# Side-chain replacements in an antibody Fv against FliL

The target was the flagellar protein FliL from Vibrionales, possibly just one domain of it: MYKRYISTLIFALSLFASNLSLAEDKPAESQLAYFTLEPDLTTNFHTNGKKLGYIKVRIDIMVMNPQDLAIVEHHQPLIRDAVIELLGKQSEDTIKSLSGREDLRKTLVHKINEILLPETGKTVIADLLFTKYLYQ

The starting antibody Fv was: VH: QITLKESGPTLVKPTQTLTLTCTVSGFSLTDYYMHWIRQPPGKALEWLGVIWHIGGTSYNAAFMSRLTITKDNSKNQVVLTMNNMDPVDTATYYCARPVTPLGQFLYWGQGTLVTVSS VL: DIQMTQSPSSLSASVGDRVTITCKASQDIINDLAWYQQKPGKAPKLLIFDASNRETGVPDRFSGSGYGTDFTFTISSLQPEDIATYFCQQINQRPPTFGQGTKLEIK

The predicted pose of the binder on its target:
Amino acid sequence: MYKRYISTLIFALSLFASNLSLAEDKPAESQLAYFTLEPDLTTNFHTNGKKLGYIKVRIDIMVMNPQDLAIVEHHQPLIRDAVIELLGKQSEDTIKSLSGREDLRKTLVHKINEILLPETGKTVIADLLFTKYLYQ
Amino acid sequence: QITLKESGPTLVKPTQTLTLTCTVSGFSLTDYYMHWIRQPPGKALEWLGVIWHIGGTSYNAAFMSRLTITKDNSKNQVVLTMNNMDPVDTATYYCARPVTPLGQFLYWGQGTLVTVSS
Amino acid sequence: DIQMTQSPSSLSASVGDRVTITCKASQDIINDLAWYQQKPGKAPKLLIFDASNRETGVPDRFSGSGYGTDFTFTISSLQPEDIATYFCQQINQRPPTFGQGTKLEIK
Repeated sequence: MYKRYISTLIFALSLFASNLSLAEDKPAESQLAYFTLEPDLTTNFHTNGKKLGYIKVRIDIMVMNPQDLAIVEHHQPLIRDAVIELLGKQSEDTIKSLSGREDLRKTLVHKINEILLPETGKTVIADLLFTKYLYQ
Repeated sequence: QITLKESGPTLVKPTQTLTLTCTVSGFSLTDYYMHWIRQPPGKALEWLGVIWHIGGTSYNAAFMSRLTITKDNSKNQVVLTMNNMDPVDTATYYCARPVTPLGQFLYWGQGTLVTVSS
Repeated sequence: DIQMTQSPSSLSASVGDRVTITCKASQDIINDLAWYQQKPGKAPKLLIFDASNRETGVPDRFSGSGYGTDFTFTISSLQPEDIATYFCQQINQRPPTFGQGTKLEIK
């Protein structure tokens, strides 16, 4: 289906297969937990020319622990603000390059975890994934 | 400088277990996903699976019953284990680092050919 | 799984020719498509990401286009060093899947 549902569906199917006589002895996939920021985030970025650039992103937040999904949901406004602020400061070259996208992803993870640390006492975010990344 | 290098046996007998090691440098496995991908001679690349930076794994359903990916962050090593090898598993095996969770593989190892024959 | 079908499976062209390779996805993948070059005995090299964006250091003669299910890879003026196999990859959903490849030869 979609990237966001990978871990949950697979584990459920593995558990329900236990009644088969051959009892599939597969390695259980690790349970990955994601929270999708909805709606998609749209903002401007600086271009080399006179026009502001336009970017739309869809973001999945991977958490360290599945129980931390509620923390991400509760703090969505802070997370969305951090994303919009960082993207708005970026140059056209950074937005449009693959290495720049990778650097943005890592910077956001660190920034969001720093923001959440006083509130939560722990590192909450394992990763931030751009599942849609469209610019013009 | 980012490097990835696959190592392990180049010849395996049918039914045996293959173990390949990808040794990385220039980055930390605590920060990046690592994938295994193979290419049978003259055929399309086949994705095997990924180990996430936090240690979770996801596998291609076609190989899931025989496949395990592990890592040792302190040794900069990612390990592929594949049970019950068959001649059809003869392929060049690559480790790769993506920019996105499922691809855009910017960094590849040189690959290692594993031949499965009796 | 999303099947990626490339066309043609092989082609032979002269230096300076325009070369076009197509890739069709069995379902909508928006722009989640990459193009790779693979020379004999070497690992794949990423050329195009997001269907149409050239990776850093990739010559301007390489381009890509498409959205949804139908994608095109073009070499505008074929060079001798472009002898390779070219293939697409979808990254829209797991498992990521690859086209079977197009072997390009120079006459």

Binder residues carry H: for the heavy chain or L: for the light chain, and unprefixed residues belong to FliL. Numbering runs sequentially along each chain and follows no antibody scheme. Every structure and binding effect described here was computed, and none was measured.

The starting site had three parts. On a helical stretch of FliL, L98 lay against H:V99, H:Q104 and L:F49, flanked by salt bridges from L:D50 to R101 and from H:R97 to E102. On the strands, H:Y33, H:H53 and H:P101 covered A126, D127 and L129, while L:N53 reached Y135. A loop containing E29, S30 and L32 met heavy-chain residues in and near CDR-H2, along with L:R94.

## H:Q104I and L:N53D

Predicted affinity rose over the start when H:Q104I in CDR-H3 was combined with L:N53D in CDR-L2. Isoleucine rested against L98 as glutamine had, and aspartate kept the hydrogen bond to Y135. Elsewhere, L:R94 lost its salt bridge to E29. A hydrocarbon side chain plausibly suited leucine better than a polar amide did, but neither replacement was tested alone. This mutant became the running best.

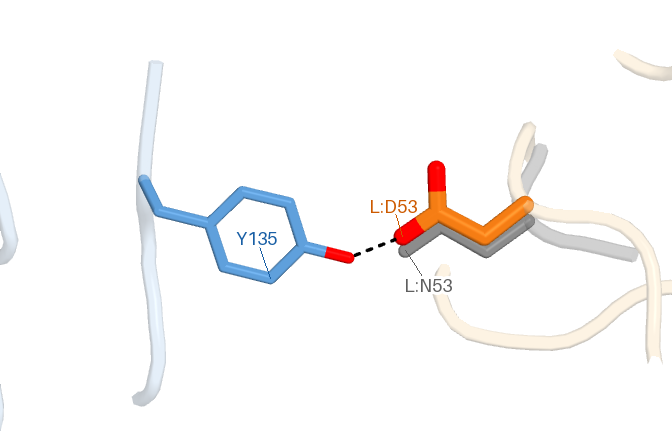
L:N53D beside Y135, with the old side chain in gray, the new one in orange and the target residue in blue. Dashes in these pictures mark polar contacts in a single prediction; the discussion ignores those that don't recur across predictions.

## H:W52L, H:Y59L and L:N31D

H:W52L and H:Y59L in CDR-H2, together with L:N31D in CDR-L1, left predicted affinity about level. The tryptophan had packed against L32, whereas the smaller leucine only grazed L15 and L32. The faint contacts of H:Y59 with E29 and of L:N31 with Y133 and L134 faded. The Fv also shifted, losing a backbone hydrogen bond from H:T57 to S30. The contacts did not explain why these losses cost so little, and the running best stayed as it was.

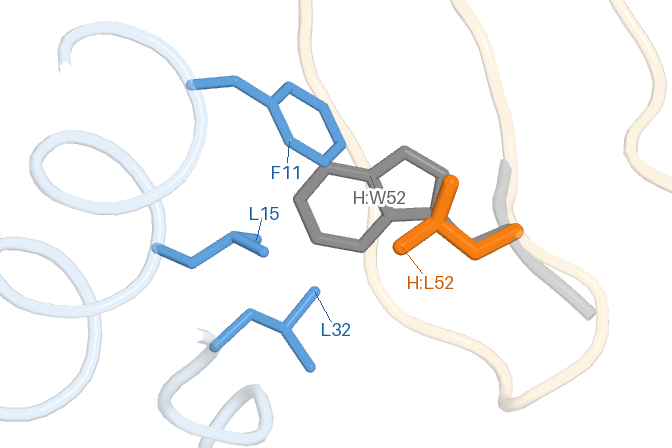
H:W52L near F11, L15 and L32, with the old binder laid onto the new pose.

## H:T57E and H:V99N

With H:T57E in CDR-H2 and H:V99N in CDR-H3, predicted affinity fell sharply. The threonine had hydrogen-bonded to S30 through its backbone, and the valine had packed against L98. The mutant could not be placed reliably on FliL, so its contacts were unknown. A polar amide beside L98 was a plausible culprit, though the new negative charge could also have contributed. Both replacements were dropped.

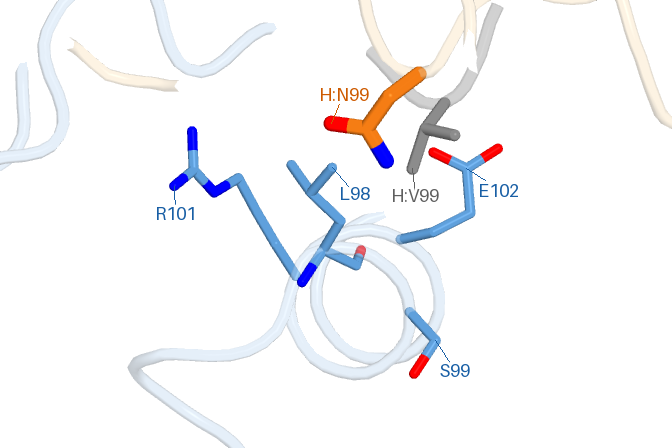
H:V99N laid onto the earlier pose, near L98, S99, R101 and E102.

## H:S58D

The CDR-H2 replacement H:S58D made little difference to predicted affinity. Serine had formed a hydrogen bond to E29, while aspartate, in a shifted pose, merely brushed F11. One carboxylate is a poor partner for another, which may explain the lost bond, but that bond appeared dispensable. The replacement was not kept.

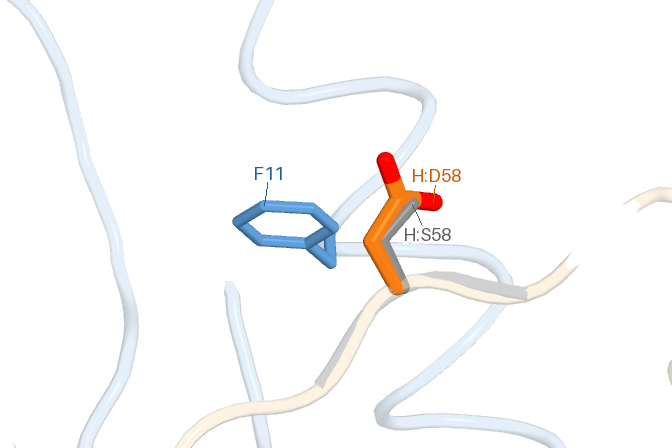
H:S58D near F11, with the old binder superimposed on the new pose.

## H:V99R

H:V99R in CDR-H3 caused a large decrease in predicted affinity and was discarded. A compact valine against L98 gave way to a long, charged side chain, and no dependable binding pose emerged. Arginine probably fitted poorly against the leucine and may have been repelled by R101. Together with the asparagine mutant, this suggested a preference for a small nonpolar residue here.

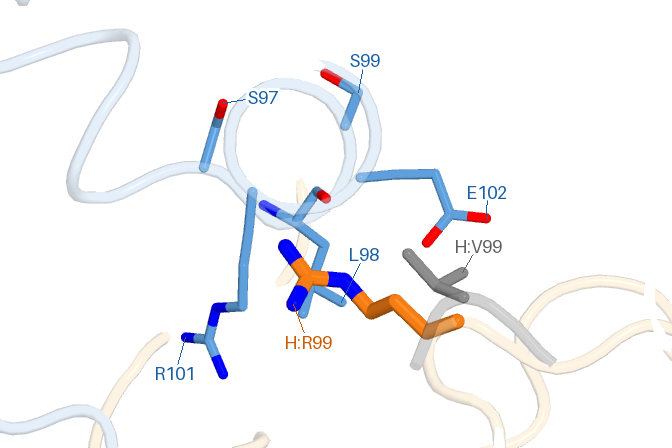
H:V99R laid onto the earlier pose, among target residues including L98, R101 and E102.

## H:H53Y and L:D50L

Predicted affinity fell steeply for the pairing of H:H53Y in CDR-H2 and L:D50L in CDR-L2. The histidine had hydrogen-bonded to the A126 backbone and leaned on D127, and the aspartate had paired with R101. The mutant's placement was too uncertain to interpret. Tyrosine may have been too bulky, and leucine could not form a salt bridge, but their effects were not separated. Neither was carried forward.

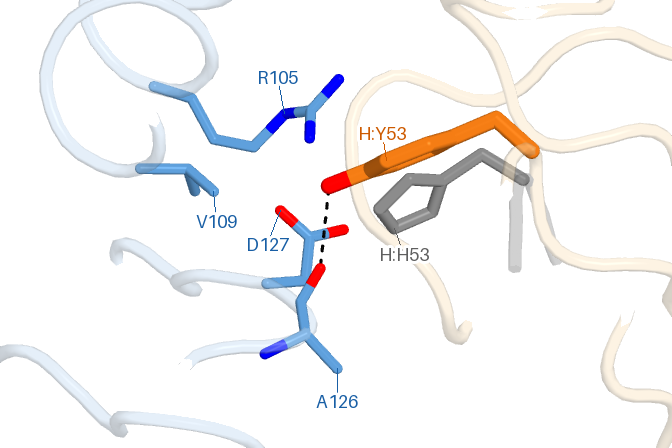
H:H53Y with R105, V109, A126 and D127.

## H:D31E, H:Y32R and H:T100H

A mutant carrying H:D31E and H:Y32R in CDR-H1, plus H:T100H in CDR-H3, showed a large fall in predicted affinity. H:D31 and H:Y32 had both hydrogen-bonded to K106, the tyrosine also packing against it, while H:T100 had just reached L98. No trustworthy complex was obtained. Arginine beside K106 may have brought charge repulsion, although any of the three could have been responsible. The running best was unchanged.

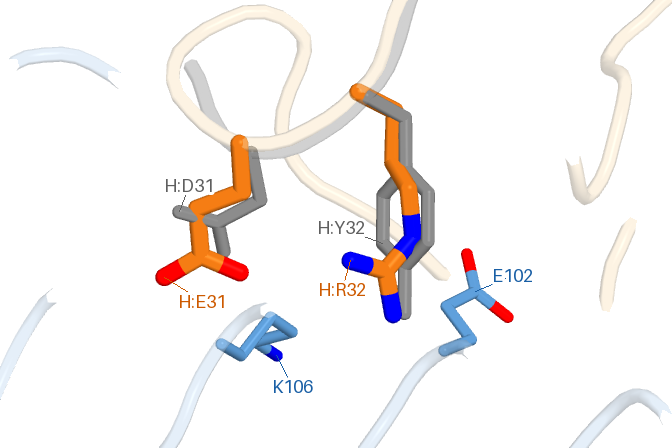
H:Y32R and H:D31E beside E102 and K106.

## L:F49L

The framework replacement L:F49L decreased predicted affinity greatly. Phenylalanine had lain against L98, and with leucine the Fv had no well-defined position on the target. Hydrophobicity alone was apparently insufficient, so the ring's size or flat face may have mattered. The phenylalanine stayed.

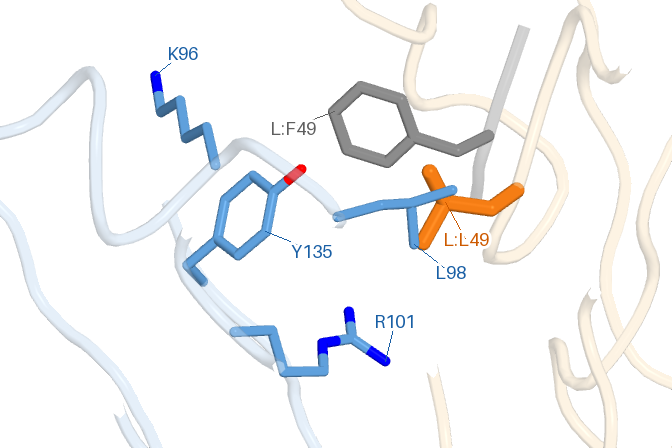
L:F49L with K96, L98, R101 and Y135.

## L:D50Y

Predicted affinity fell far below the running best with L:D50Y in CDR-L2, and the mutant was set aside. Its pose was unreliable, but a bulky, neutral tyrosine could not have reproduced the salt bridge to R101. The earlier leucine had also removed this charge, so both results were consistent with a need for an acidic side chain.

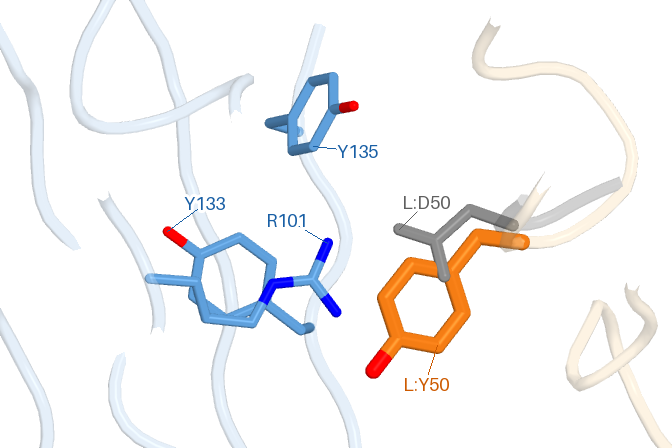
L:D50Y laid onto the earlier pose, near R101, Y133 and Y135.

## H:P98G

H:P98G in CDR-H3 produced a large increase in predicted affinity and became the running best. Proline had made no lasting target contact, and glycine only skimmed E102, so the main changes lay elsewhere. H:D31 gained a backbone hydrogen bond to R105, and H:Y33 packed against the same arginine. H:H53 traded its hydrogen bond to the A126 backbone for one to D127, while H:Y32 stopped packing against K106. Glycine allows backbone angles that proline forbids, which may have let the neighboring loops settle more favorably.

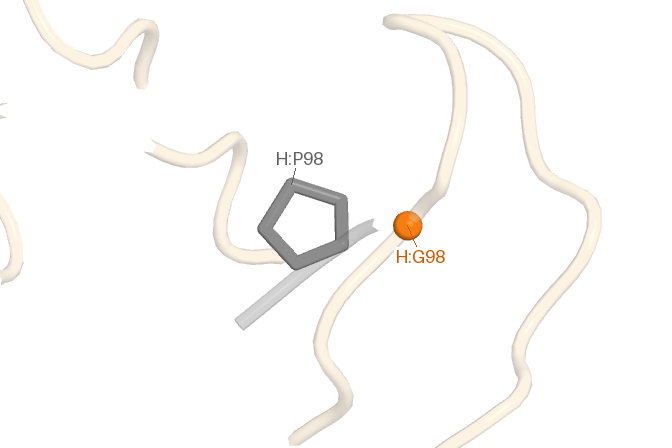
H:P98G, with no target residue close enough to be drawn.

## L:F49K

With L:F49K in the framework, predicted affinity decreased sharply. A flexible, charged chain replaced the ring against L98, and the prediction settled on no convincing arrangement. Nearby K96 and R101 may have disfavored lysine, but since neutral leucine had also fared badly, loss of the ring was the simpler explanation. The mutant was dropped.

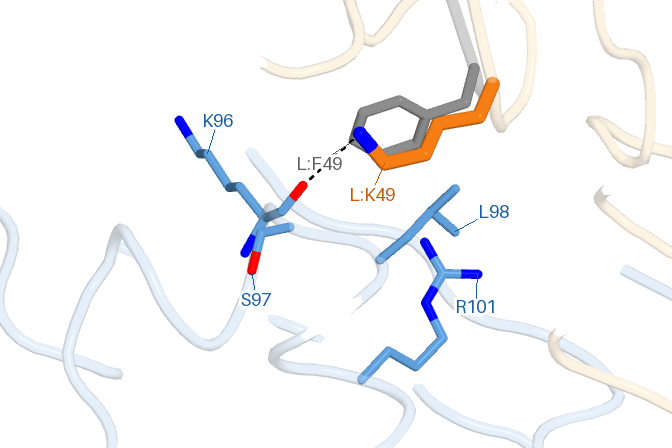
L:F49K with K96, S97, L98 and R101.

## H:R97H

A steep fall in predicted affinity followed H:R97H in CDR-H3. The salt bridge to E102 became a hydrogen bond from the shorter, mostly neutral histidine. H:Y33 also lost its packing against R105, and H:H53 its hydrogen bond to D127. New contacts appeared at the target's N-terminus, from L:I30 to Y2 and K3 and from L:Y67 to the M1 backbone. These apparently could not make up for arginine's charge and reach, and the arginine was retained.

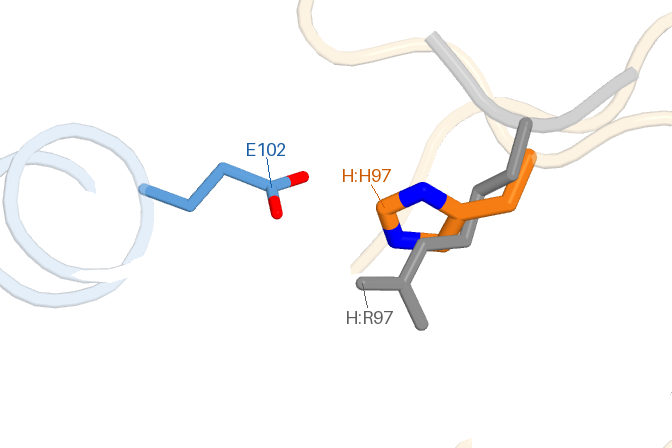
H:R97H beside E102.

## H:Y32H, H:T57A and L:D53N

Predicted affinity increased when H:Y32H in CDR-H1 and H:T57A in CDR-H2 were combined with L:D53N, a return to the starting CDR-L2 residue. Tyrosine had packed against E102 and hydrogen-bonded to K106, whereas histidine hydrogen-bonded to E102. H:T57 by then only brushed I10 and F11, and alanine restored the backbone-to-backbone bond with S30.

L:N53 kept the hydrogen bond to Y135, gave up aspartate's packing on that ring and added a bond to the K96 backbone, plausibly because an amide can donate hydrogen bonds. Elsewhere, H:W52 gained packing against L129, and new hydrogen bonds joined H:H53 to R105 and L:D50 to Y135. No single replacement could take the credit, and all three entered the running best.

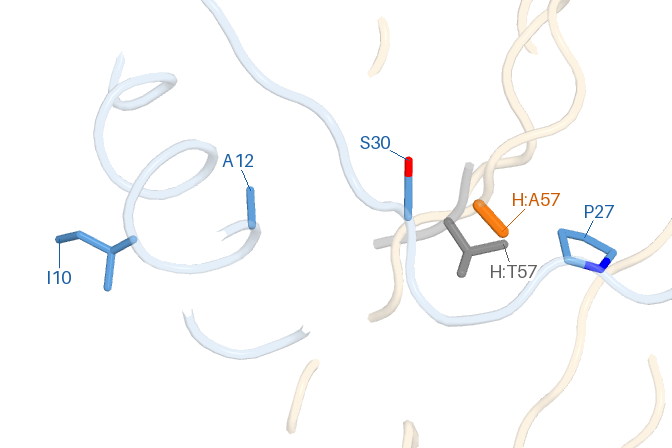
H:T57A with I10, A12, P27 and S30.

## H:T100I

H:T100I in CDR-H3 decreased predicted affinity and was not kept. Neither threonine nor isoleucine held a consistent contact with FliL, although H:Y59 lost its packing against E29. The contacts offered no clear explanation.

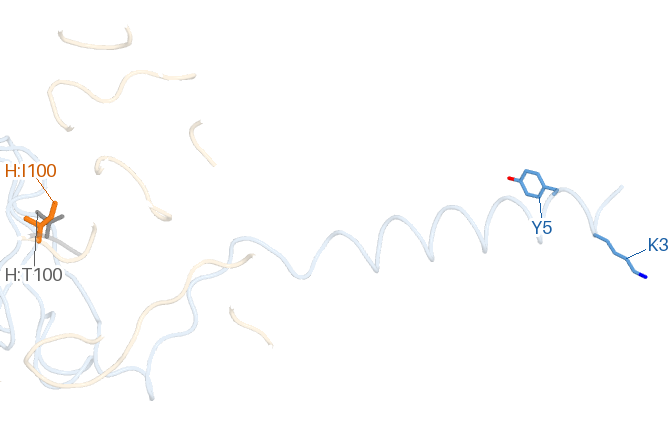
H:T100I with K3 and Y5.

## The resulting design and what FliL favored

The best design overall carried H:Y32H, H:T57A, H:P98G and H:Q104I, with the light chain back at its starting sequence. Its interface was modelled with confidence, and its predicted affinity was far above that of the start.

Its sequence was: VH: QITLKESGPTLVKPTQTLTLTCTVSGFSLTDHYMHWIRQPPGKALEWLGVIWHIGGASYNAAFMSRLTITKDNSKNQVVLTMNNMDPVDTATYYCARGVTPLGIFLYWGQGTLVTVSS VL: DIQMTQSPSSLSASVGDRVTITCKASQDIINDLAWYQQKPGKAPKLLIFDASNRETGVPDRFSGSGYGTDFTFTISSLQPEDIATYFCQQINQRPPTFGQGTKLEIK

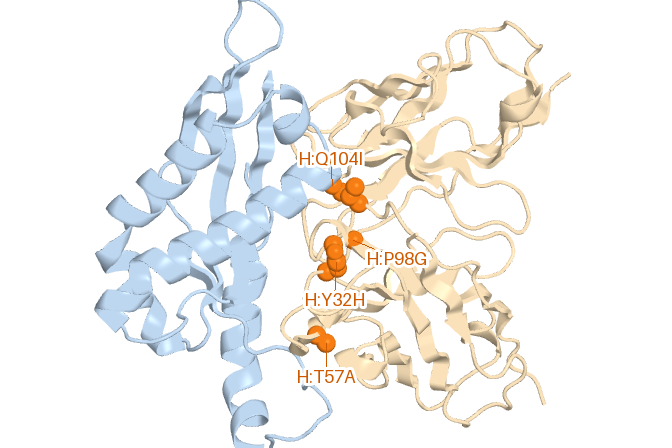
The whole final complex, with FliL in pale blue, the Fv in pale orange and the side chains that differ from the start as orange spheres.

The predictions favored a nonpolar cluster around L98, made of a compact valine at H:99, an aromatic ring at L:49 and, less certainly, isoleucine at H:104. Beside it they favored two charge pairs, aspartate at L:50 for R101 and arginine at H:97 for E102. Glycine was preferred to proline at H:98, with H:Y33 and H:H53 engaging R105 and D127. Histidine at H:32 and alanine at H:57 were supported only in combination, and L:53 bonded to Y135 as either asparagine or aspartate.

Replacements at H:52, H:58, H:59 and L:31 brought little net change. The changes to avoid, on these predictions, were putting charged or polar residues at H:99, removing the ring at L:49, neutralizing either salt bridge beside L98 and, less severely, placing isoleucine at H:100.